Scientist: A tryptophan sits amid the helices of this site on the target, a Chloroflexota protein containing an N-acyl amino acid synthase FeeM catalytic core domain. We start from a two-helix minibinder.

Target: MSKLDSKLQFKIASTDEEFDQINKLNYKTFVEEIKQHPQNPKKYLVDKFHAENTYIICLENKQVIAMVSLRGNRPFSLDQKIPDLDSFFSNKFNPCEIRLLSIENNRRSGRILQGLLTKLALVCVKKGFDIALISGIATQEKLYRRLGFIPFGNPVKSGHATYQPMYKKLEDLTSEWAEKFLKDAIVKDTNE

Starting binder: MSESDKEVLKLLKRTARILKSKPRPMLKRYKNGGNAKKIRRIFRTAYRKFEKFAEEIVKELKAE

The two are predicted to dock like this:
């Protein structure tokens, strides 16, 4: 019996089971793979902002295989890295902070990443945010630029890693989508 | 449809307008060596695919 791609679901996490799986995926990514936190016997990592986070998840057969979080509450994690964060932006901005991007190791594909980030962007827009902020690890800056993030400020050292603050204006989704669909159409036309 | 859904719909409508109207700045990026028939076909294909993408988003908004 085959499983179709239409069985992937992208949603806001809402159930205790989904949150349990989020915490286990956090452990796999940020404790085991990236080693940002000490190991523990529970194999469980609850994010420090868990109560305020909105989690966007990808489900396959009720299993959380990918996640990302958004949060609008200040102070951001990025506020700790840049004390004058607001001085980089105009008088009025309504930012959200994006953290905890994680995809199961054997499931890393462009399709899952694209679906997750599309749902994230729609939820950010629906919540009234106009700018998304990340603190991207410097070794991944090229990836974040391809995803439409623009660096601002200077890189910041925190622990053993260097982070590059980056932003993405959500109003730019219109031109981004138009260009994506045109590029896809050009590729299709070439391959006929 | 909620008030918050309105902002999503605005983005979808703006994107559709860009692809349907074939604005001159975007045509300039694709015009070099251009065959007008090929360029129009590319925009039509992009518009149709975007329309399906947008329909799925609207469907999800209504289901929420």
């Amino acid at each position: 019996m085959s499983k179709l791609d239409s069985k992937l679901q992208f949603k806001i996490a809402s159930t205790d089971e989904e949150f349990d799986q989020i915490n286990k995926l956090n452990y796999k990514t940020f404790v085991e793979e990236i080693k940002q936190h000490p190991q523990n016997p529970k194999k469980y990592l609850v994010d420090k902002f868990h109560a305020e986070n909105t989690y966007i998840i990808c489900l396959e057969n009720k299993q959380v295989i990918a996640m990302v979080s958004l949060r609008g509450n200040r102070p951001f994690s990025l506020d700790q890295k840049i004390p004058d964060l607001d001085s980089f932006f105009s008088n009025k901005f309504n930012p959200c902070e994006i953290r905890l991007l994680s995809i199961e190791n054997n499931r890393r594909s462009g399709r899952i990443l694209q679906g997750l980030l599309t749902k994230l962007a729609l939820v950010c827009v629906k919540k009234g945010f106009d700018i998304a902020l990340i603190s991207g690890i410097a070794t991944q800056e090229k990836l974040y630029r391809r995803l439409g993030f623009i660096p601002f400020g200077n890189p910041v050292k925190s622990g053993h890693a260097t982070y590059q603050p980056m932003y993405k204006k959500l109003e730019d989704l219109t031109s981004e989508w138009a260009e994506k669909f045109l590029k896809d159409a050009i590729v299709k036309d070439t391959n006929e | 449809m909620s008030e918050s859904d309105k902002e999503v719909l605005k983005l979808l409508k703006r994107t559709a307008r860009i692809l349907k109207s074939k604005p001159r700045p975007m045509l300039k990026r694709y015009k070099n060596g251009g065959n007008a028939k090929k360029i129009r076909r590319i925009f039509r294909t992009a518009y149709r695919k975007f329309e399906k993408f947008a329909e799925e988003i609207v469907k999800e908004l209504k289901a929420e």

Colleague: That tryptophan is W177. Residues numbered above 100 here are the target's; the rest are the binder's. Every structure and every change in binding we discuss is computed, not measured.

Scientist: In the first helix, L11 rests on V125 and T174, and L19 on A178 and L182. What is expected of L11F+L19I?

Colleague: Binding is likely comparable to the start. F11 also reaches L122, L173 and W177, but I19 loses L182, and V8 and F50 lose some packing, so gains and losses may cancel.

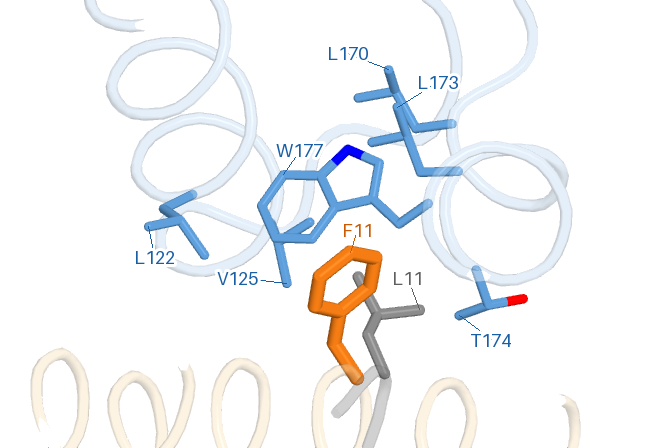
L11F beside V125 and W177, with the old side chain gray, the new one orange and target residues blue. Throughout, dashed lines are the polar contacts of just the one model drawn; the text counts only contacts that most of the models share.

Scientist: L11F+E60Q also changes E60, which grazes K119 from the second helix. Is binding increased, decreased or unchanged?

Colleague: Unchanged, by prediction. F11 spreads across the same patch and Q60 still grazes K119. Broader contact alone apparently isn't enough.

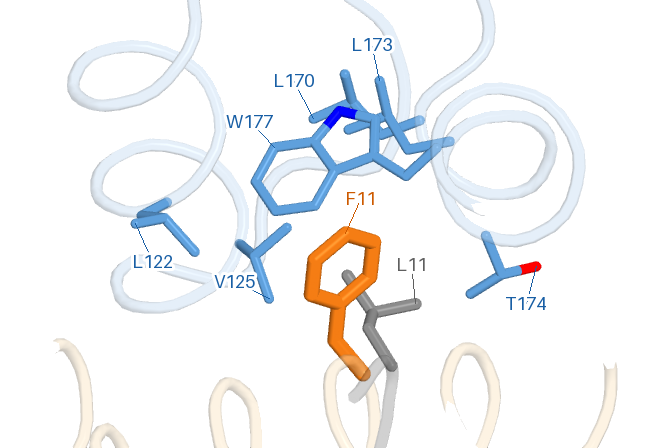
L11F among L122, V125, L173 and W177.

Scientist: P23, in the first helix, has no steady target contact. Does L11F+P23V strengthen or weaken binding?

Colleague: It is predicted to strengthen it, and becomes the working design. F11 packs as before, V23 makes no steady contact, and T15 gains T174 while I18 gains S175. Removing a proline may relax the helix, though neither mutation is tested alone.

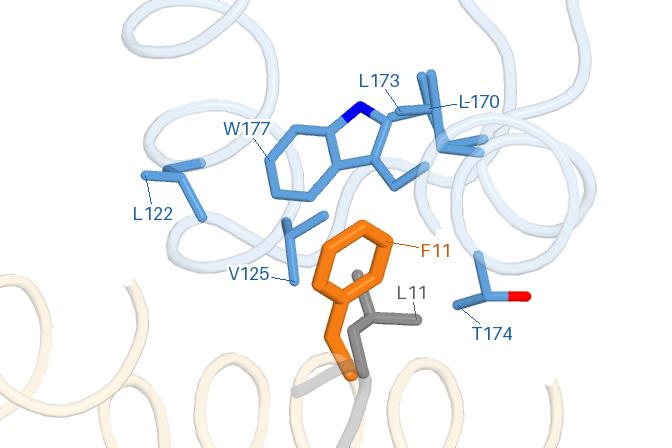
L11F near L122, T174 and W177.

Scientist: In the second helix, I42 lies against A185, I186 and D189, and F50 against F181. Does I42Y+F50S bind more tightly than the working design?

Colleague: No, predicted binding is far weaker, with no reliable placement on the target. Tyrosine may crowd position 42, or serine may leave a hole at 50 that unsettles the binder's fold.

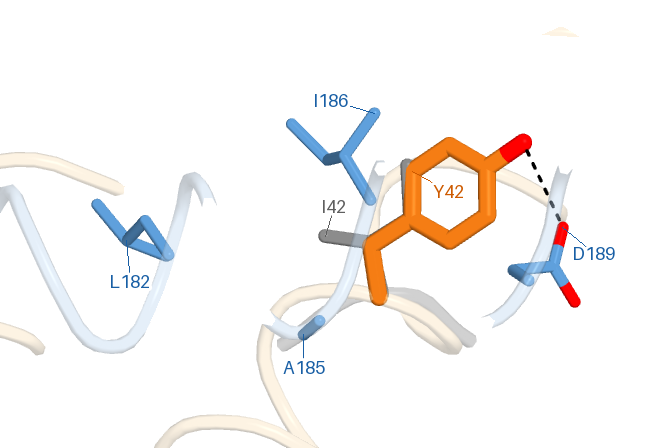
I42Y beside A185, I186 and D189.

Scientist: S4 touches K126, and T15 touches T174, W177 and A178; P25 and E51 lack steady contacts. Should we keep S4G+T15I+P25E+E51R?

Colleague: Yes, it boosts predicted binding and becomes the working design. I15 has threonine's neighbours, G4 only brushes K126, and E25 and R51 stay clear. Swapping a hydroxyl for hydrocarbon beside W177 could help, as could losing another helical proline, but the credit can't be divided.

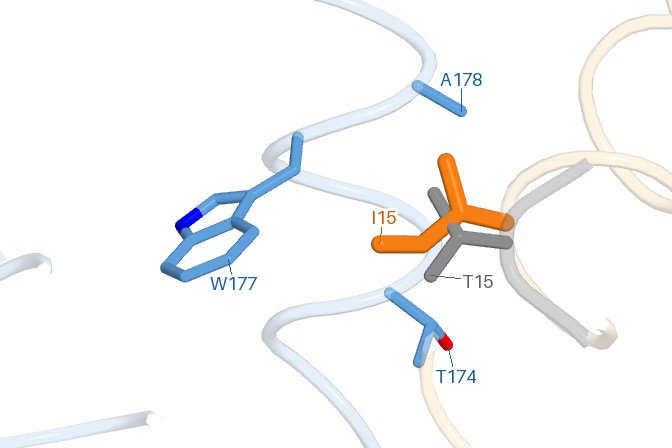
T15I against T174, W177 and A178.

Scientist: L19 contacts A178 and L182, K22 contacts L182 and pairs with E179, V23 grazes L182, and I42 meets A185, I186 and D189. How does L19V+K22R+V23M+I42E affect the hold?

Colleague: The predicted hold is reduced. V19 and R22 keep their partners and M23 has none. E42 loses A185 and puts negative charge beside D189, whose salt bridge with R41 disappears. Repulsion is a plausible cause, though not isolated.

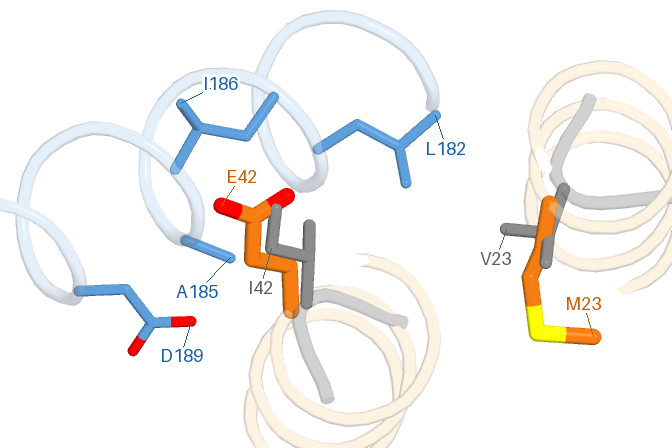
I42E and V23M, with L182, A185, I186 and D189.

Scientist: I57, in the second helix, rests on L122, and L19 still on A178 and L182. What is the outlook for L19I+I57V?

Colleague: Likely comparable to the working design. I19 adds F181 and V57 retains L122, so these similar hydrophobic side chains seem to do the same job.

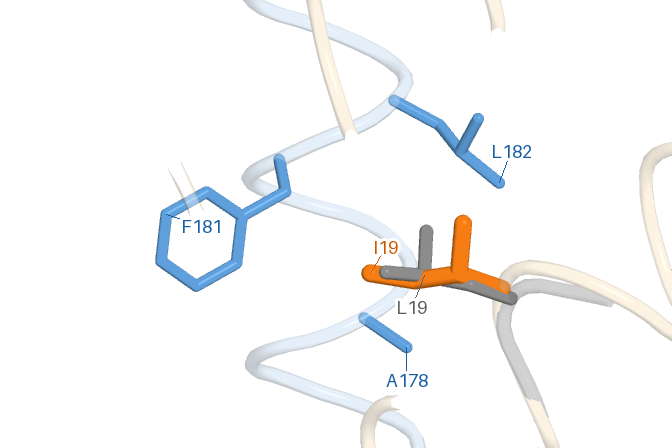
L19I near A178, F181 and L182.

Scientist: Neither L9 in the first helix nor A63 in the second steadily touches the target. How would you classify L9V+A63R?

Colleague: Predicted binding is unchanged. Neither replacement finds a partner, probably because both lie outside the interface.

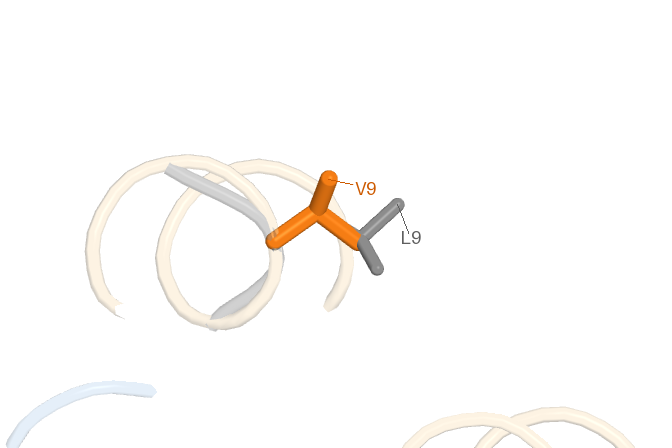
L9V, with no target residue close enough to draw.

Scientist: K49, in the second helix, leans on F181 near the like-charged K188. Is K49S+I57V, which again shortens the residue on L122, stronger or weaker?

Colleague: Neither; predicted binding stays about the same. S49 keeps F181 and V57 keeps L122. The charge clash goes, but it may have cost little, since exposed lysines can bend apart.

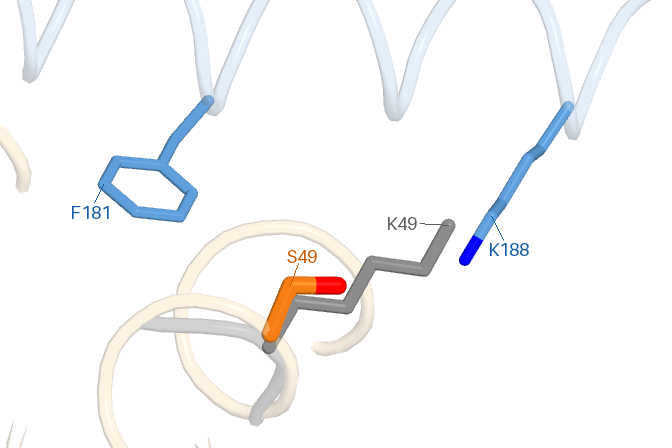
K49S beside F181 and K188.

Scientist: E7 touches V125, F11 spans L122, V125, L173, T174 and W177, A16 has no partner, and K38 grazes D189. Does E7A+F11L+A16R+K38R bind more tightly?

Colleague: No, modelled binding is essentially unchanged. L11 keeps only T174 and W177, A7 just brushes V125, and R16 stays free. R38 forms a salt bridge with D189 and a hydrogen bond to T190, perhaps offsetting the lost packing.

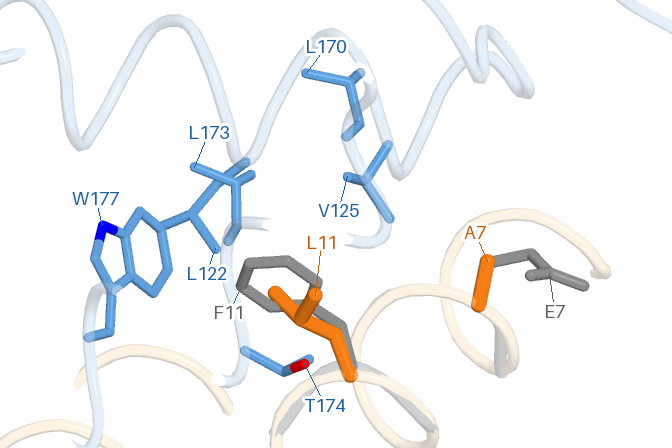
F11L and E7A, with L122, V125, T174 and W177.

Scientist: I18 touches T174, S175 and A178, and the terminal E64 pairs with K126. With F11 by W177 and L19 on A178 and L182, is F11N+I18L+L19F+E64L worth keeping?

Colleague: No, it severely undermines predicted binding, leaving no trustworthy pose. Polar asparagine probably suits that hydrophobic patch poorly, but crowding at 19, the reshaped residue 18 or the lost salt bridge could contribute.

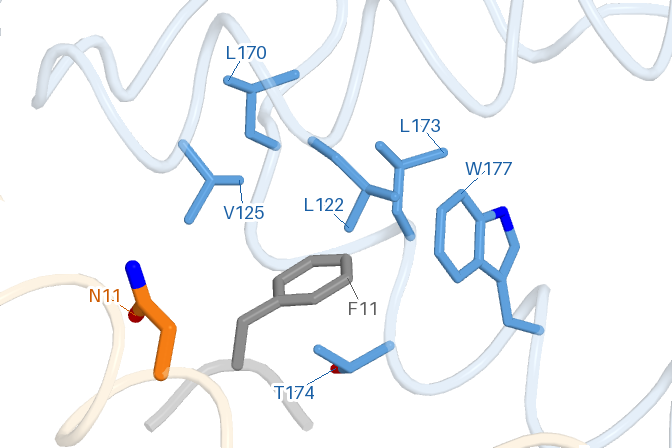
F11N laid onto the earlier design's pose, near L122, V125 and W177.

Scientist: R29 and R51 have no steady partners, while E7 and F11 both touch V125. What does E7A+F11L+R29K+R51E do to the hold?

Colleague: The predicted hold is unaffected. L11 covers V125, L173, T174 and W177, A7 grazes V125, and K29 and E51 remain free. Leucine seems adequate here even without R38, and arginine at 51 looks dispensable.

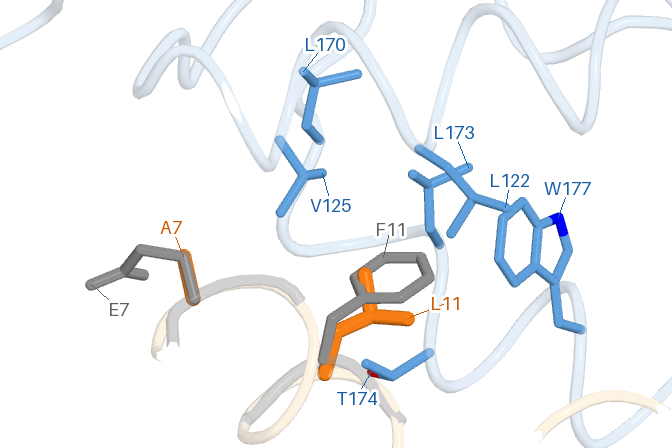
F11L and E7A near V125, L173 and W177.

Scientist: F53, in the second helix, meets T118, W177 and F181. E7 touches V125, V23 grazes L182, and K49 touches F181. What is expected of E7A+V23E+K49S+F53M?

Colleague: Likely comparable binding. A7 and S49 keep their packing and E23 has none; L19 and K22 lose L182 while F43 gains it. M53 loses T118 but still covers W177 and F181, which may be what matters.

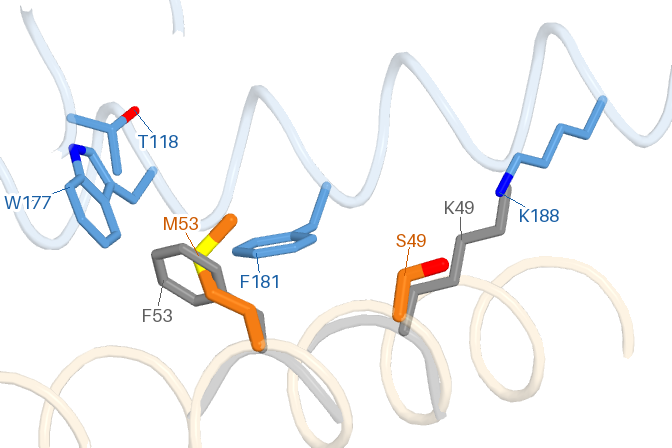
F53M and K49S, with T118, W177, F181 and K188.

Scientist: D5, K22 and E60 form salt bridges with K126, E179 and K119 respectively, and F53 meets T118, W177 and F181. Where does D5Q+K22R+F53W+E60I fall?

Colleague: Unchanged, in the prediction. R22 keeps its bridge, and W53 packs against W177 and F181. Q5 and I60 merely brush their lysines, suggesting those peripheral bridges contribute little.

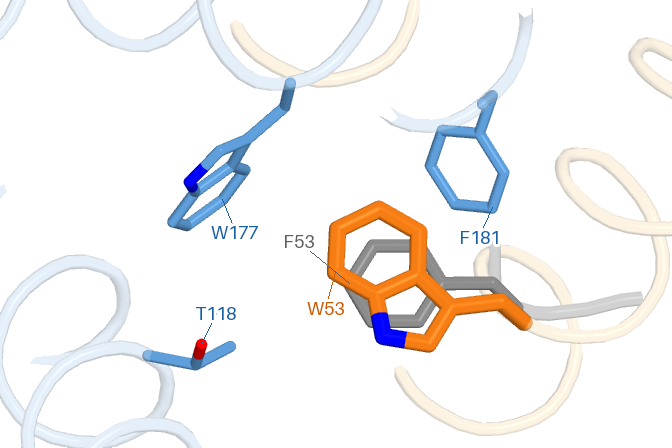
F53W beside T118, W177 and F181.

Scientist: Y47 has no steady contact; D5 pairs with K126, E7 touches V125, and K49 touches F181. Does D5G+E7A+Y47F+K49S strengthen or weaken binding?

Colleague: Neither, as modelled. G5 loses the bridge, A7 and S49 keep their packing, and F47 stays clear. L19, K22 and A46 all lose L182, and the contacts don't explain why that costs so little.

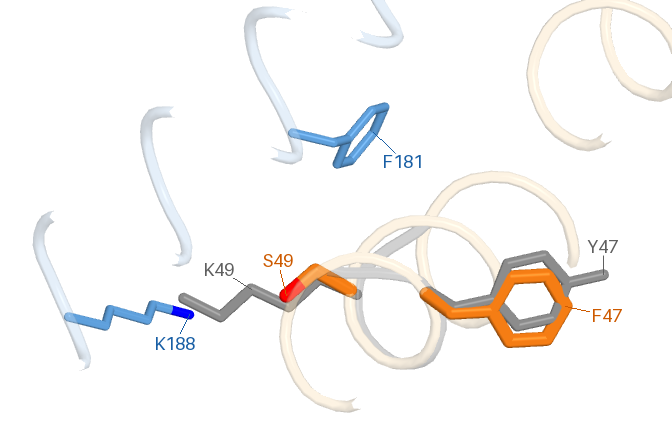
K49S and Y47F, with F181 and K188.

Scientist: V8 and E64 both meet K126, while F11 and I15 both meet T174 and W177. Is V8M+F11W+I15W+E64W a tighter binder?

Colleague: No, it is predicted to be much weaker, and no dependable pose emerges. Tryptophans at 11 and 15, a helical turn apart, may overfill the space around W177, though the other mutations could share the blame.

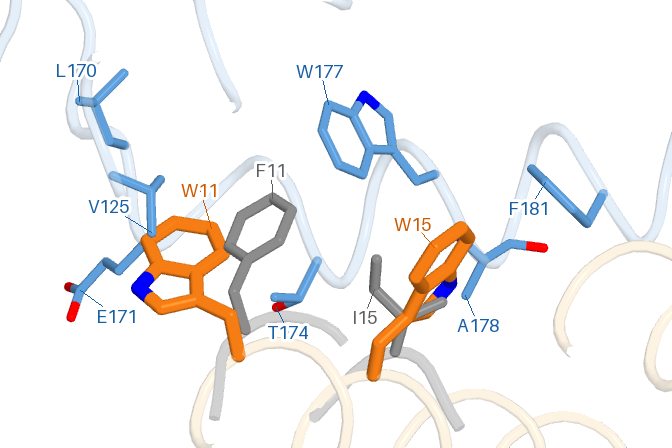
F11W and I15W near V125, T174, W177 and A178.

Scientist: K37, in the second helix, has no steady partner, and L19 lies on A178 and L182. Should L19I+K37R go forward?

Colleague: It is optional, as predicted binding is unaffected, and the working design stays. I19 again adds F181 and R37 stays clear, so both swaps seem too conservative to matter.

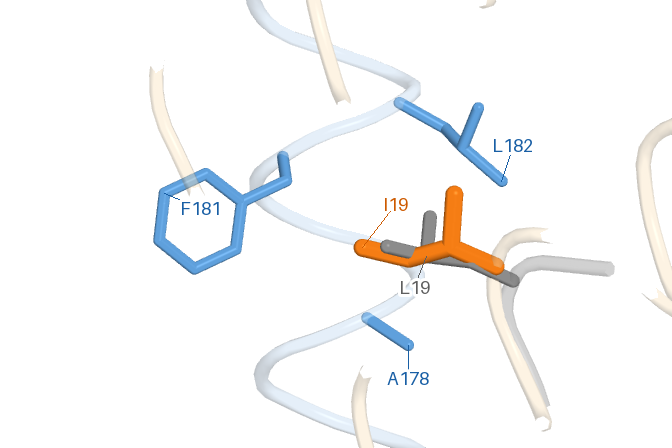
L19I against A178, F181 and L182.

Scientist: Which design is best overall?

Colleague: The one carrying S4G+L11F+T15I+P23V+P25E+E51R, which has a confidently modelled interface and is predicted to bind better than the start.

Final binder: MSEGDKEVLKFLKRIARILKSKVREMLKRYKNGGNAKKIRRIFRTAYRKFRKFAEEIVKELKAE

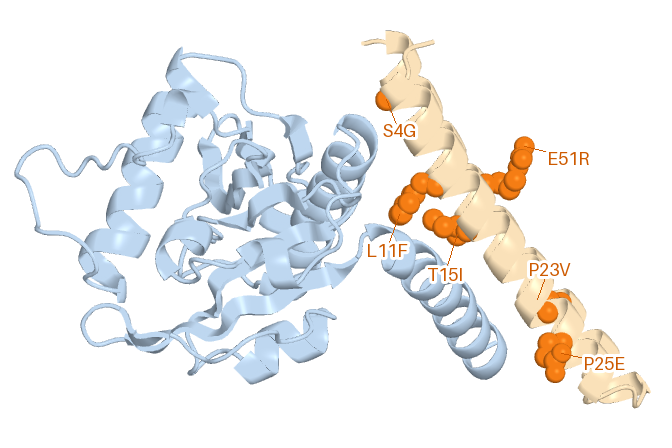
The final complex, with the target pale blue, the binder pale orange and side chains that differ from the start as orange spheres.

Scientist: What does this target want from a binder?

Colleague: The predictions favor hydrophobic side chains of fitting size along the target's W177, A178, F181 and L182, extending to L122 and V125 at one end and A185 and I186 at the other. On the first helix, that means phenylalanine or leucine at 11, isoleucine at 15 and 18, and leucine or isoleucine at 19, with both prolines replaced. On the second, keep I42 and F50; 53 accepts phenylalanine, methionine or tryptophan, and 57 isoleucine or valine.

Around the rim, positive residues complement E179 and D189, while the salt bridges from 5 and 60 look expendable. Since the setbacks all involve several mutations, the warnings are inferences: avoid negative charge beside D189, small polar residues at 11 or 50, and bulky aromatics at 15, 19 or 42, especially tryptophans at 11 and 15 together.